Designing a minibinder for 2'-deoxynucleoside 5'-phosphate N-hydrolase 1

A valine at the very end of the target chain marks this site, with a helix rich in charged and polar side chains just before it. The target is 2'-deoxynucleoside 5'-phosphate N-hydrolase 1 from Amphimedon queenslandica, and the binder is a helical protein of 89 residues. Every structure here is predicted, and every verdict on binding is computed from those structures rather than measured.

Target sequence: MGEATKVFFTHRVSGSPDDNPMEKWYDCIRDTLQTCSVDVSLKKKKKKADRVGLAADQIYYGELESLGSANCLVADVTYPSLGVGYEISFAQNKGYKVVCLFHKTDGRDVDNLSPMIRGATGPGFYVESYETEEDLKKILQSHLV

Starting binder sequence: GKVTPKEEVAFLDRLVALVMRVRKMLDAGGTPEAAETYEVMKRAFKRFIRGDVEGSYRLVADEYERADPKFKPVLREFLDVIEEFVRKN

Predicted starting complex, target first:
């Protein structure tokens, strides 16, 4: 019997999340993960304001504790983030299943993603692109159910 | 007829809910039979989402014949969802 999937979801933190068009996609990911996995370790919706007053080491160790309790990483990689890249490397080194999600828009596709992420594709490490909520739900259901 | 993407996701959501219902039953007092039924339903779901509708149906139908009676209702529901999907295509 396989080990229960425990998912950690990470994405780029926006300085102005109310104006960030990616926030609806993050909501869709969170909602889908909650229906697909019995043991989901989800970050709360991340805003810059949620991190105000925290020292960098508190943020770092808090995020790593949450990620370290999972066995699967779902990462939105649509726009560059050093933090997301760091968490992906951590997850890969721990042997987690990693599912990277790239939202396709006019003028941007998976070819814009760093070779350091795109080139890691293989057993247990997946890079998926989506355009619609339906695409996104199917991708997640396929990997996590 | 052709199922739209939105309609397809609605069918997938219904199948996922059934898989998770069995997972919940397994967590509440798992037996080898419950674990086997759960694994069969996951395999059937994966076949379905990859386009192998007949293979998905066959897996669940076979399990229905062998499963502990307490799982027969959820397995029947899974088959019913697939049958409805086929009728709409």
């Amino acid at each position: 019997m396989g080990e229960a999937t425990k998912v950690f979801f990470t994405h780029r933190v926006s300085g102005s999340p109310d104006d960030n068009p990616m926030e609806k996609w993050y909501d869709c990911i969170r909602d889908t993960l909650q229906t697909c996995s019995v043991d989901v370790s989800l970050k709360k919706k991340k805003k810059k304001a949620d991190r105000v007053g925290l020292a960098a080491d508190q943020i770092y160790y808090g995020e790593l504790e949450s990620l370290g309790s999972a066995n699967c990483l779902v990462a939105d990689v649509t726009y560059p983030s050093l933090g997301v890249g760091y968490e992906i490397s951590f997850a890969q080194n721990k042997g987690y299943k990693v599912v990277c999600l790239f939202h396709k828009t006019d003028g941007r596709d998976v070819d814009n993603l760093s070779p350091m992420i795109r080139g890691a594709t293989g057993p247990g490490f997946y890079v998926e692109s989506y355009e619609t909520e339906e695409d996104l739900k199917k991708i997640l259901q396929s990997h996590l159910v | 007829g052709k199922v739209t993407p939105k309609e397809e996701v609605a069918f997938l959501d219904r199948l996922v809910a059934l898989v998770m219902r069995v997972r919940k039953m397994l967590d509440a007092g798992g037996t080898p039979e419950a674990a086997e039924t759960y694994e069969v339903m996951k395999r059937a779901f994966k076949r379905f989402i990859r386009g192998d509708v007949e293979g998905s149906y066959r897996l669940v139908a076979d399990e229905y014949e062998r499963a502990d009676p307490k799982f027969k209702p959820v397995l029947r529901e899974f088959l019913d969802v697939i049958e409805e999907f086929v009728r709409k295509n």

The binder faces the site with its first and second helices. Each variant is built on the best design so far, called the template, and compared with it. Mutations are always in the binder.

Is the p.Lys6Tyr variant predicted to bind more strongly than the template, whose Lys6, in the first helix, only grazes target Glu134? No, more weakly. The variant has no reliable pose. A bulky ring may suit this edge less than a flexible charged chain, though no contacts show why.

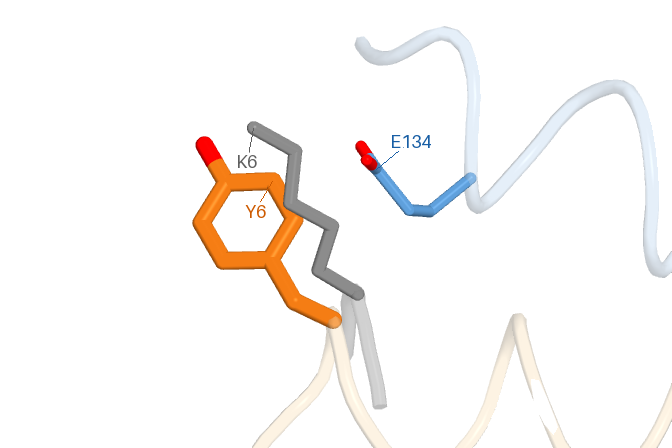
Mutation p.Lys6Tyr is overlaid on the template's pose near Glu134, with the old side chain gray, the new one orange and target residues blue. Throughout, dashed lines are the polar contacts of just the one model drawn; the discussion ignores those that don't recur across predictions.

Lys46, in the second helix, brushes target Ser142 and Val145. Would p.Lys46Ile be expected to bind better or worse? Worse. Again the model cannot place the binder with confidence. Isoleucine cannot hydrogen-bond through its side chain, a possible drawback beside the end of a target helix.

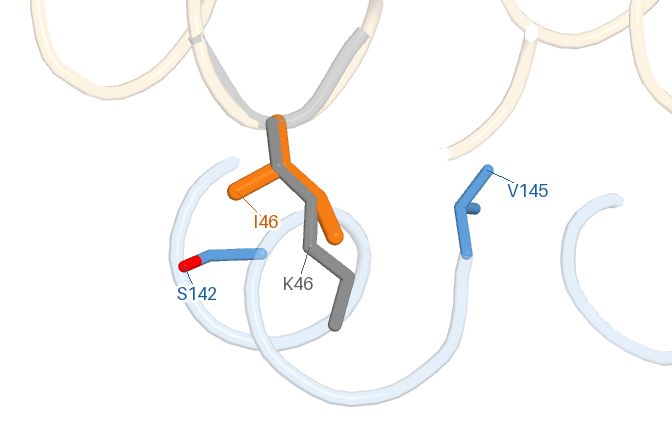
Mutation p.Lys46Ile is overlaid on the template's pose near target Ser142 and Val145.

Would p.Lys46Gln, replacing the same lightly engaged lysine, be preferred for engaging the target? Yes, it is predicted to bind better and becomes the template. Gln46 hydrogen-bonds to the backbone of target Ser142. The last turn of a helix leaves carbonyl groups without partners, and an amide is plausibly a good donor for them.

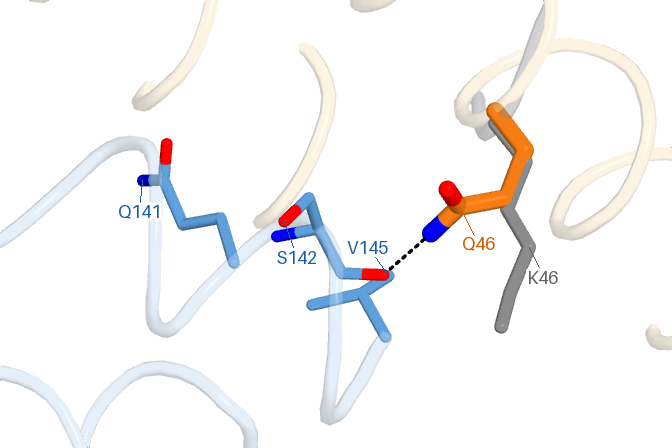
Mutation p.Lys46Gln is shown with target Gln141, Ser142 and Val145.

What should p.Lys6Glu do to binding, given the lysine's marginal contact with target Glu134? Probably nothing: the prediction is about the same, and the template stays. Glu6 rests against Glu134, bringing like charges together. The added contact may offset the repulsion, or charge may matter little here.

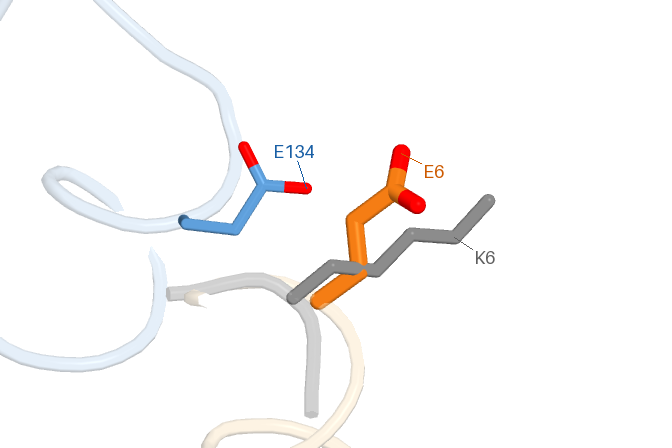
Mutation p.Lys6Glu is shown with target Glu134.

In the second helix, Glu39 skims target Gly2, while Ile49 lies against target Lys138, Gln141 and Ser142. Is p.Glu39Arg with p.Ile49Ser a predicted improvement? No, a large step backward, with no dependable pose. Losing isoleucine's broad nonpolar surface is the likelier cause, but the two mutations are not separated.

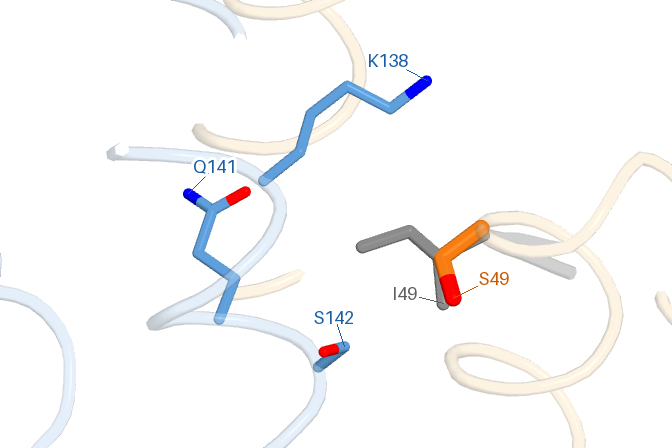
Mutation p.Ile49Ser is shown with target Lys138, Gln141 and Ser142.

Pro5, early in the first helix, just reaches target Glu134; Phe11 has no lasting target contact; and Lys42, in the second helix, leans on target Val145. Would p.Pro5Lys, p.Phe11Tyr and p.Lys42Arg make a stronger or weaker candidate? Much stronger, the model suggests, and all three enter the template. Lys5 lies along Glu134 and forms a salt bridge with target Asp135. Arg42 keeps the Val145 contact and adds a hydrogen bond to its backbone, while Tyr11 stays off the target. Positive charges plausibly suit both the acidic patch and the chain end, though no single mutation can claim the gain.

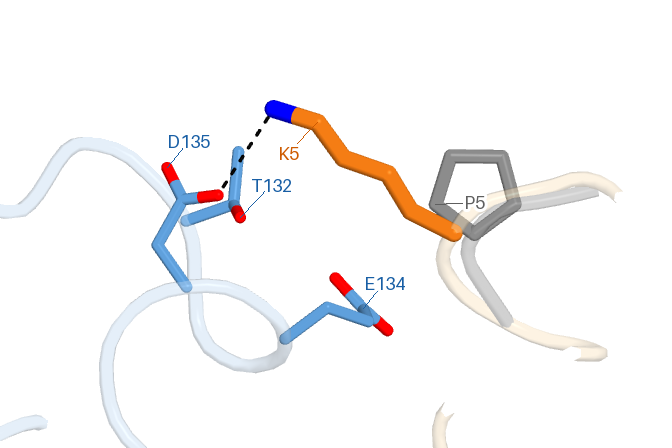
Mutation p.Pro5Lys is shown with target Thr132, Glu134 and Asp135.

Val9, in the first helix, touches target Glu134 and Lys137, whereas Pro32, in the second, has no steady partner on the target. Is p.Val9Ala with p.Pro32Glu predicted to be a stronger binder? Yes, stronger, and both are carried forward. Ala9 keeps only Glu134, and Glu32 makes no steady contact, so the contacts do not explain the gain. Alanine's preference for helices may help.

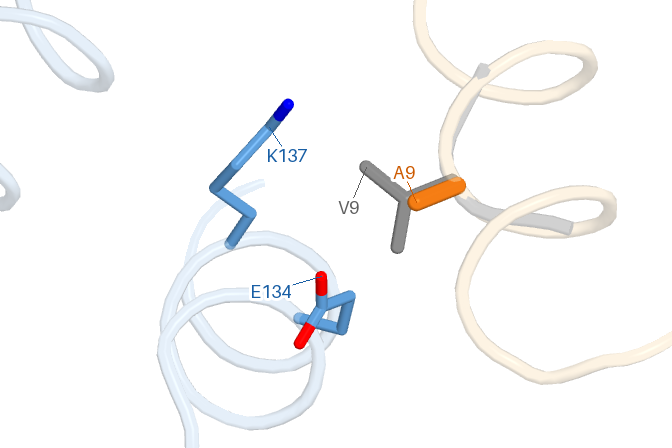
Mutation p.Val9Ala is shown with target Glu134 and Lys137.

In the first helix, Glu8 lies against target Lys138 in a salt bridge, and Asp13 pairs with target Lys137 and hydrogen-bonds to target Gln141. Ile49 spans Lys138, Gln141 and Ser142. Would p.Glu8Ser, p.Asp13Gln and p.Ile49Leu together bind better or worse? Far worse, by prediction. Ser8 loses touch with the target, Gln13 only grazes its former partners, and Leu49 retains just Ser142. Leaving both lysines without their acidic partners probably contributes.

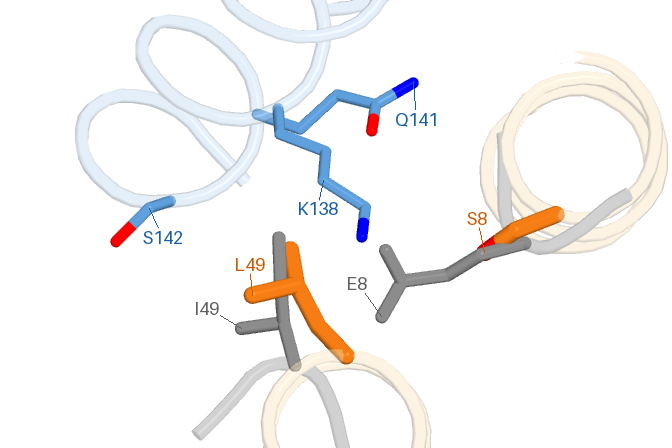
Mutations p.Ile49Leu and p.Glu8Ser are shown with target Lys138, Gln141 and Ser142.

Lys5 pairs with target Asp135, Val16 in the first helix sits against target Gln141 and Val145, and Ile49 has its usual neighbours. Would a variant with p.Lys5Asn, p.Val16Leu and p.Ile49Arg be preferred? No, the template is predicted to bind far better. No credible pose emerges. Asparagine cannot form the salt bridge, and arginine would put positive charge beside target Lys138; either could hurt.

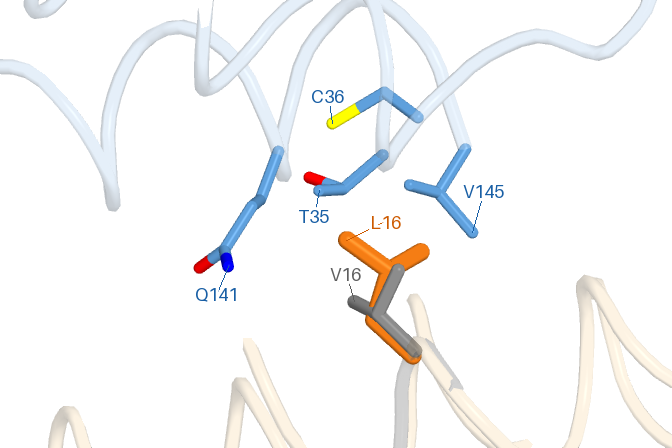
Mutation p.Val16Leu is overlaid on the template's pose near target Thr35, Cys36, Gln141 and Val145.

Asp13 engages target Lys137 and Gln141, and Gln46 now hydrogen-bonds to the backbone of target Gln141, Ser142 and Val145. What should p.Asp13Glu with p.Gln46Lys do to binding? Probably weaken it, according to the model. Glu13 keeps the salt bridge but loses the bond to Gln141, and Lys46 bonds only to the Ser142 backbone. Both remain polar, so the precise reach and shape of these side chains seem to matter.

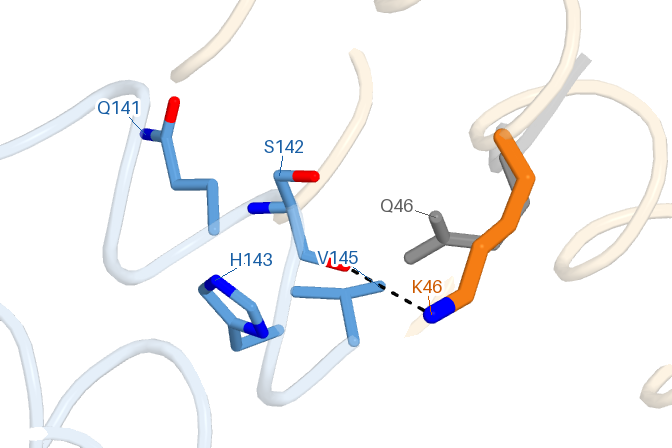
Mutation p.Gln46Lys is shown with target Gln141, Ser142, His143 and Val145.

Val16 touches target Gln141 and Val145, Leu26 in the first helix touches target Met1, and Ile49 covers target Lys138, Gln141 and Ser142. Do p.Val16Leu, p.Leu26Lys and p.Ile49Leu improve on the template? No, they are a predicted step backward. Both new leucines keep the old partners, but Lys26 leaves Met1, and Asp13 loses its bond to Gln141. The lost nonpolar contact or a subtly altered fit could be responsible.

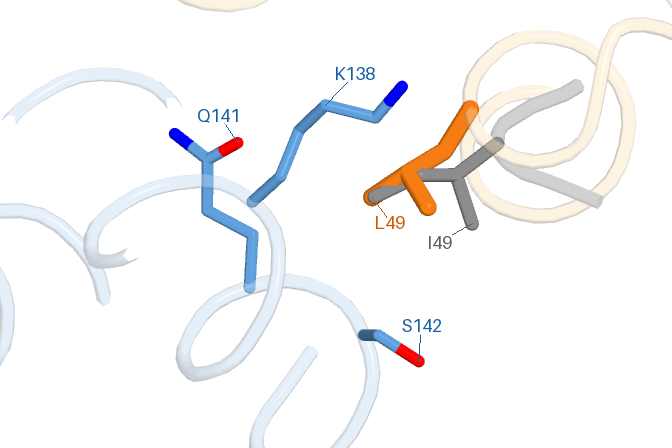
Mutation p.Ile49Leu is shown with target Lys138, Gln141 and Ser142.

Would p.Val16Gln alone, replacing the valine beside target Gln141 and Val145, give a stronger or weaker candidate? Weaker, the prediction suggests. Gln16 still touches Val145 and hydrogen-bonds to Gln141 and the backbone of target Thr35. However, Leu26 parts from target Met1, and Gln46 trades its bond to the target Ser142 backbone for simple contact. A longer side chain here seems to disturb the fit elsewhere, outweighing its new bonds.

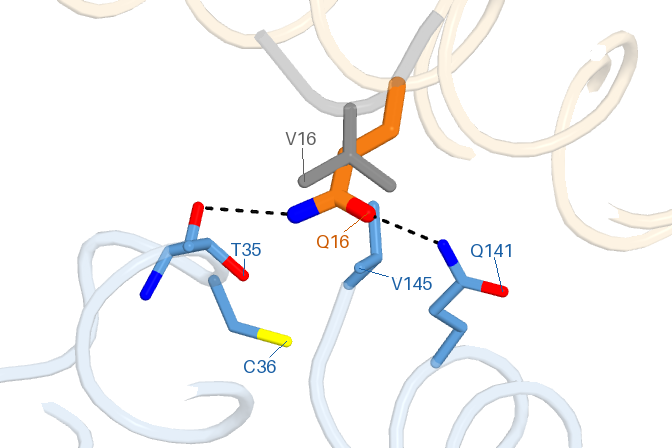
Mutation p.Val16Gln is shown with target Thr35, Cys36, Gln141 and Val145.

Leu12, in the first helix, rests on target Lys138. Is the p.Leu12Ala variant predicted to be a stronger binder? No, much weaker. Ala12 merely brushes target Gln141. Ile49 gains a backbone hydrogen bond to Lys138 but no longer nestles against that residue or Gln141. Leucine probably both covers the lysine's hydrocarbon stem and supports the packing around Ile49.

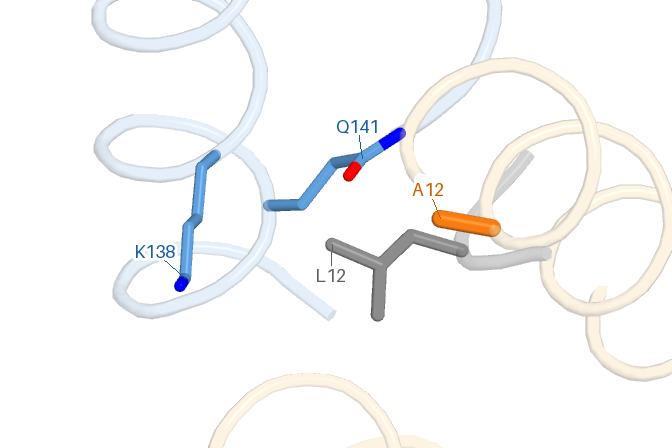
Mutation p.Leu12Ala is shown with target Lys138 and Gln141.

Glu8 pairs with target Lys138, Asp13 engages target Lys137 and Gln141, and Arg42 lies on target Val145. Would p.Glu8Arg, p.Asp13Met and p.Arg42Met together bind better or worse? Far worse in the model, which settles on no trustworthy pose. Both acids facing the lysines are gone and one becomes a positive charge, so poor charge matching is a likely reason.

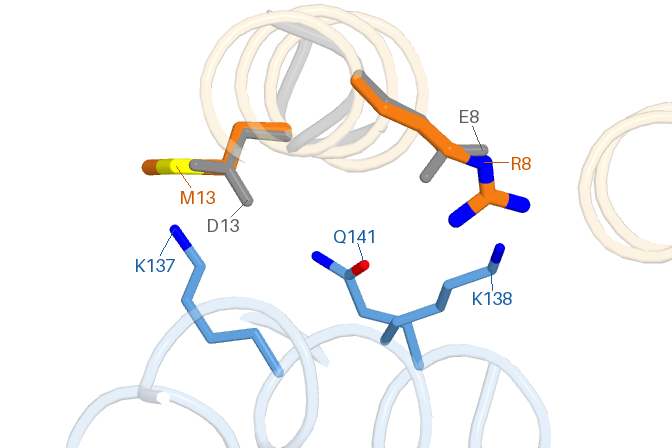
Mutations p.Asp13Met and p.Glu8Arg are overlaid on the template's pose near target Lys137, Lys138 and Gln141.

Phe45, in the second helix, presses on target Gln141 and Val145, while Ser56 in the third helix and the terminal Asn89 make no steady target contact. Would p.Phe45His, p.Ser56Ala and p.Asn89Gln be preferred? No, the template is expected to bind far better. His45 keeps both neighbours and hydrogen-bonds to Gln141, and Arg23 gains target Met1, but Gln46 loses its bond to the target Ser142 backbone. Ala56 and Gln89 stay off the target. A smaller, polar ring may fill this spot poorly, although effects of the other mutations on the fold cannot be excluded.

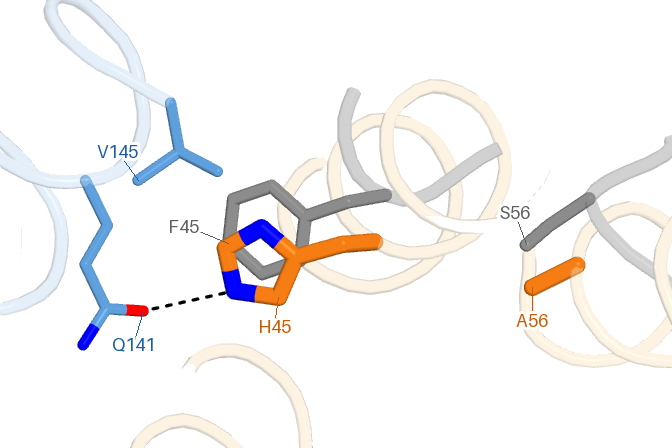
Mutations p.Phe45His and p.Ser56Ala are shown with target Gln141 and Val145.

Val16 sits against target Gln141 and Val145, and Lys24, further along the first helix, has no steady target contact. What should p.Val16Tyr with p.Lys24Arg do to binding? Probably weaken it greatly, the model indicates. Tyr16 keeps those neighbours, touches target Cys36 and hydrogen-bonds to its backbone, while Arg24 grazes target Ser37. Yet Met20 loses Cys36, Ile49 loses Gln141, and Gln46 now touches Val145 without bonding to its backbone. As with glutamine, extra size at position 16 appears to displace other contacts.

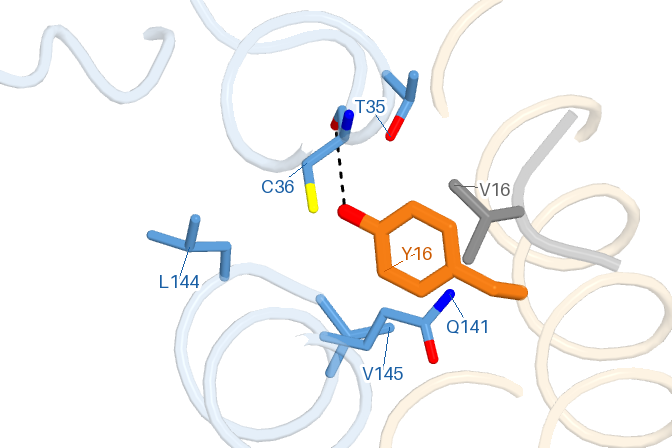
Mutation p.Val16Tyr is shown with target Thr35, Cys36, Gln141, Leu144 and Val145.

Ala9 touches target Glu134, and Met20, in the same helix, lies between target Cys36 and Val145. Is p.Ala9Leu with p.Met20Phe a predicted improvement? No, a large step backward. Leu9 adds contact with target Lys137, whose salt bridge to Asp13 disappears, and Phe20 exchanges both former partners for target Ser37. Leucine may crowd the lysine, and a rigid ring may not fit where flexible methionine does.

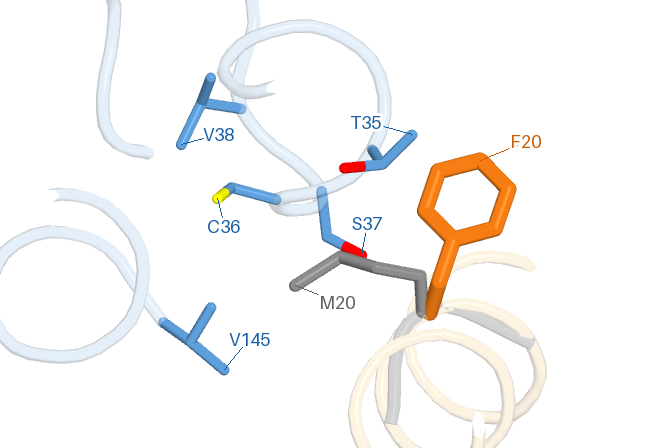
Mutation p.Met20Phe is shown with target Thr35, Cys36, Ser37, Val38 and Val145.

Asp13 engages target Lys137 and Gln141, and Arg23, in the same helix, rests on target Ala4. Would p.Asp13Ser with p.Arg23Asn make a stronger or weaker candidate? Much weaker, by prediction. Ser13 just reaches Gln141, Asn23 only skims target Ser37, and Leu26 loses target Met1. These smaller, neutral side chains apparently loosen both the salt-bridged centre and the edge of the interface.

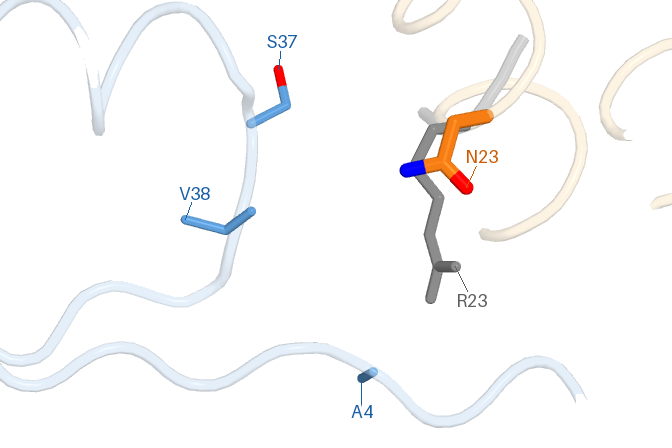
Mutation p.Arg23Asn is shown with target Ala4, Ser37 and Val38.

The best design overall carries p.Pro5Lys, p.Val9Ala, p.Phe11Tyr, p.Pro32Glu, p.Lys42Arg and p.Lys46Gln. It is predicted to bind far better than the starting design, and its interface is modelled with confidence.

Final binder sequence: GKVTKKEEAAYLDRLVALVMRVRKMLDAGGTEEAAETYEVMRRAFQRFIRGDVEGSYRLVADEYERADPKFKPVLREFLDVIEEFVRKN

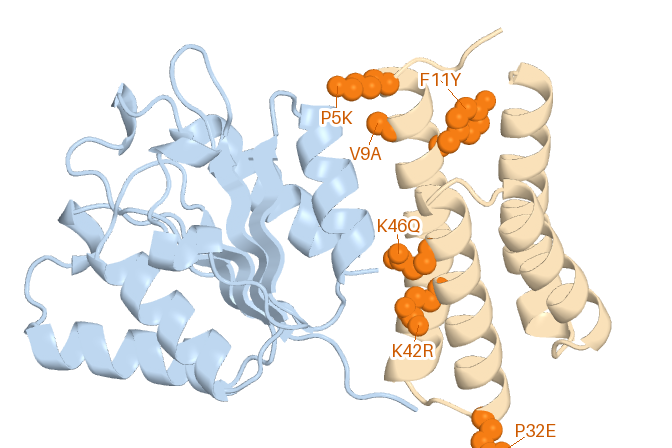
The final complex is shown with the target pale blue, the binder pale orange and the side chains that differ from the start as orange spheres.

The predictions favor a binder that matches the charges along the target's last helix and wraps nonpolar side chains around its end. On the binder, that means Lys5 facing target Asp135, Glu8 facing target Lys138, and a short acid, Asp13, reaching target Lys137 and Gln141. Leu12 and Ile49 cover Lys138, while Val16, Val19, Met20, Arg42 and Phe45 surround target Val145. Gln46 supplies an amide for the nearby target backbone, and Arg23 and Leu26 meet the start of the target chain. Single mutations support leucine at 12, compact valine at 16 and glutamine at 46; the other preferences, including a small residue at 9, rest on combined mutations or contacts alone.

The predictions disfavor shrinking Leu12, enlarging Val16, and placing tyrosine at binder position 6 or isoleucine at 46. Less directly, they argue against removing the acids at 8 and 13 or making positions 45 and 49 polar. A new hydrogen bond is favored only when the surrounding fit survives.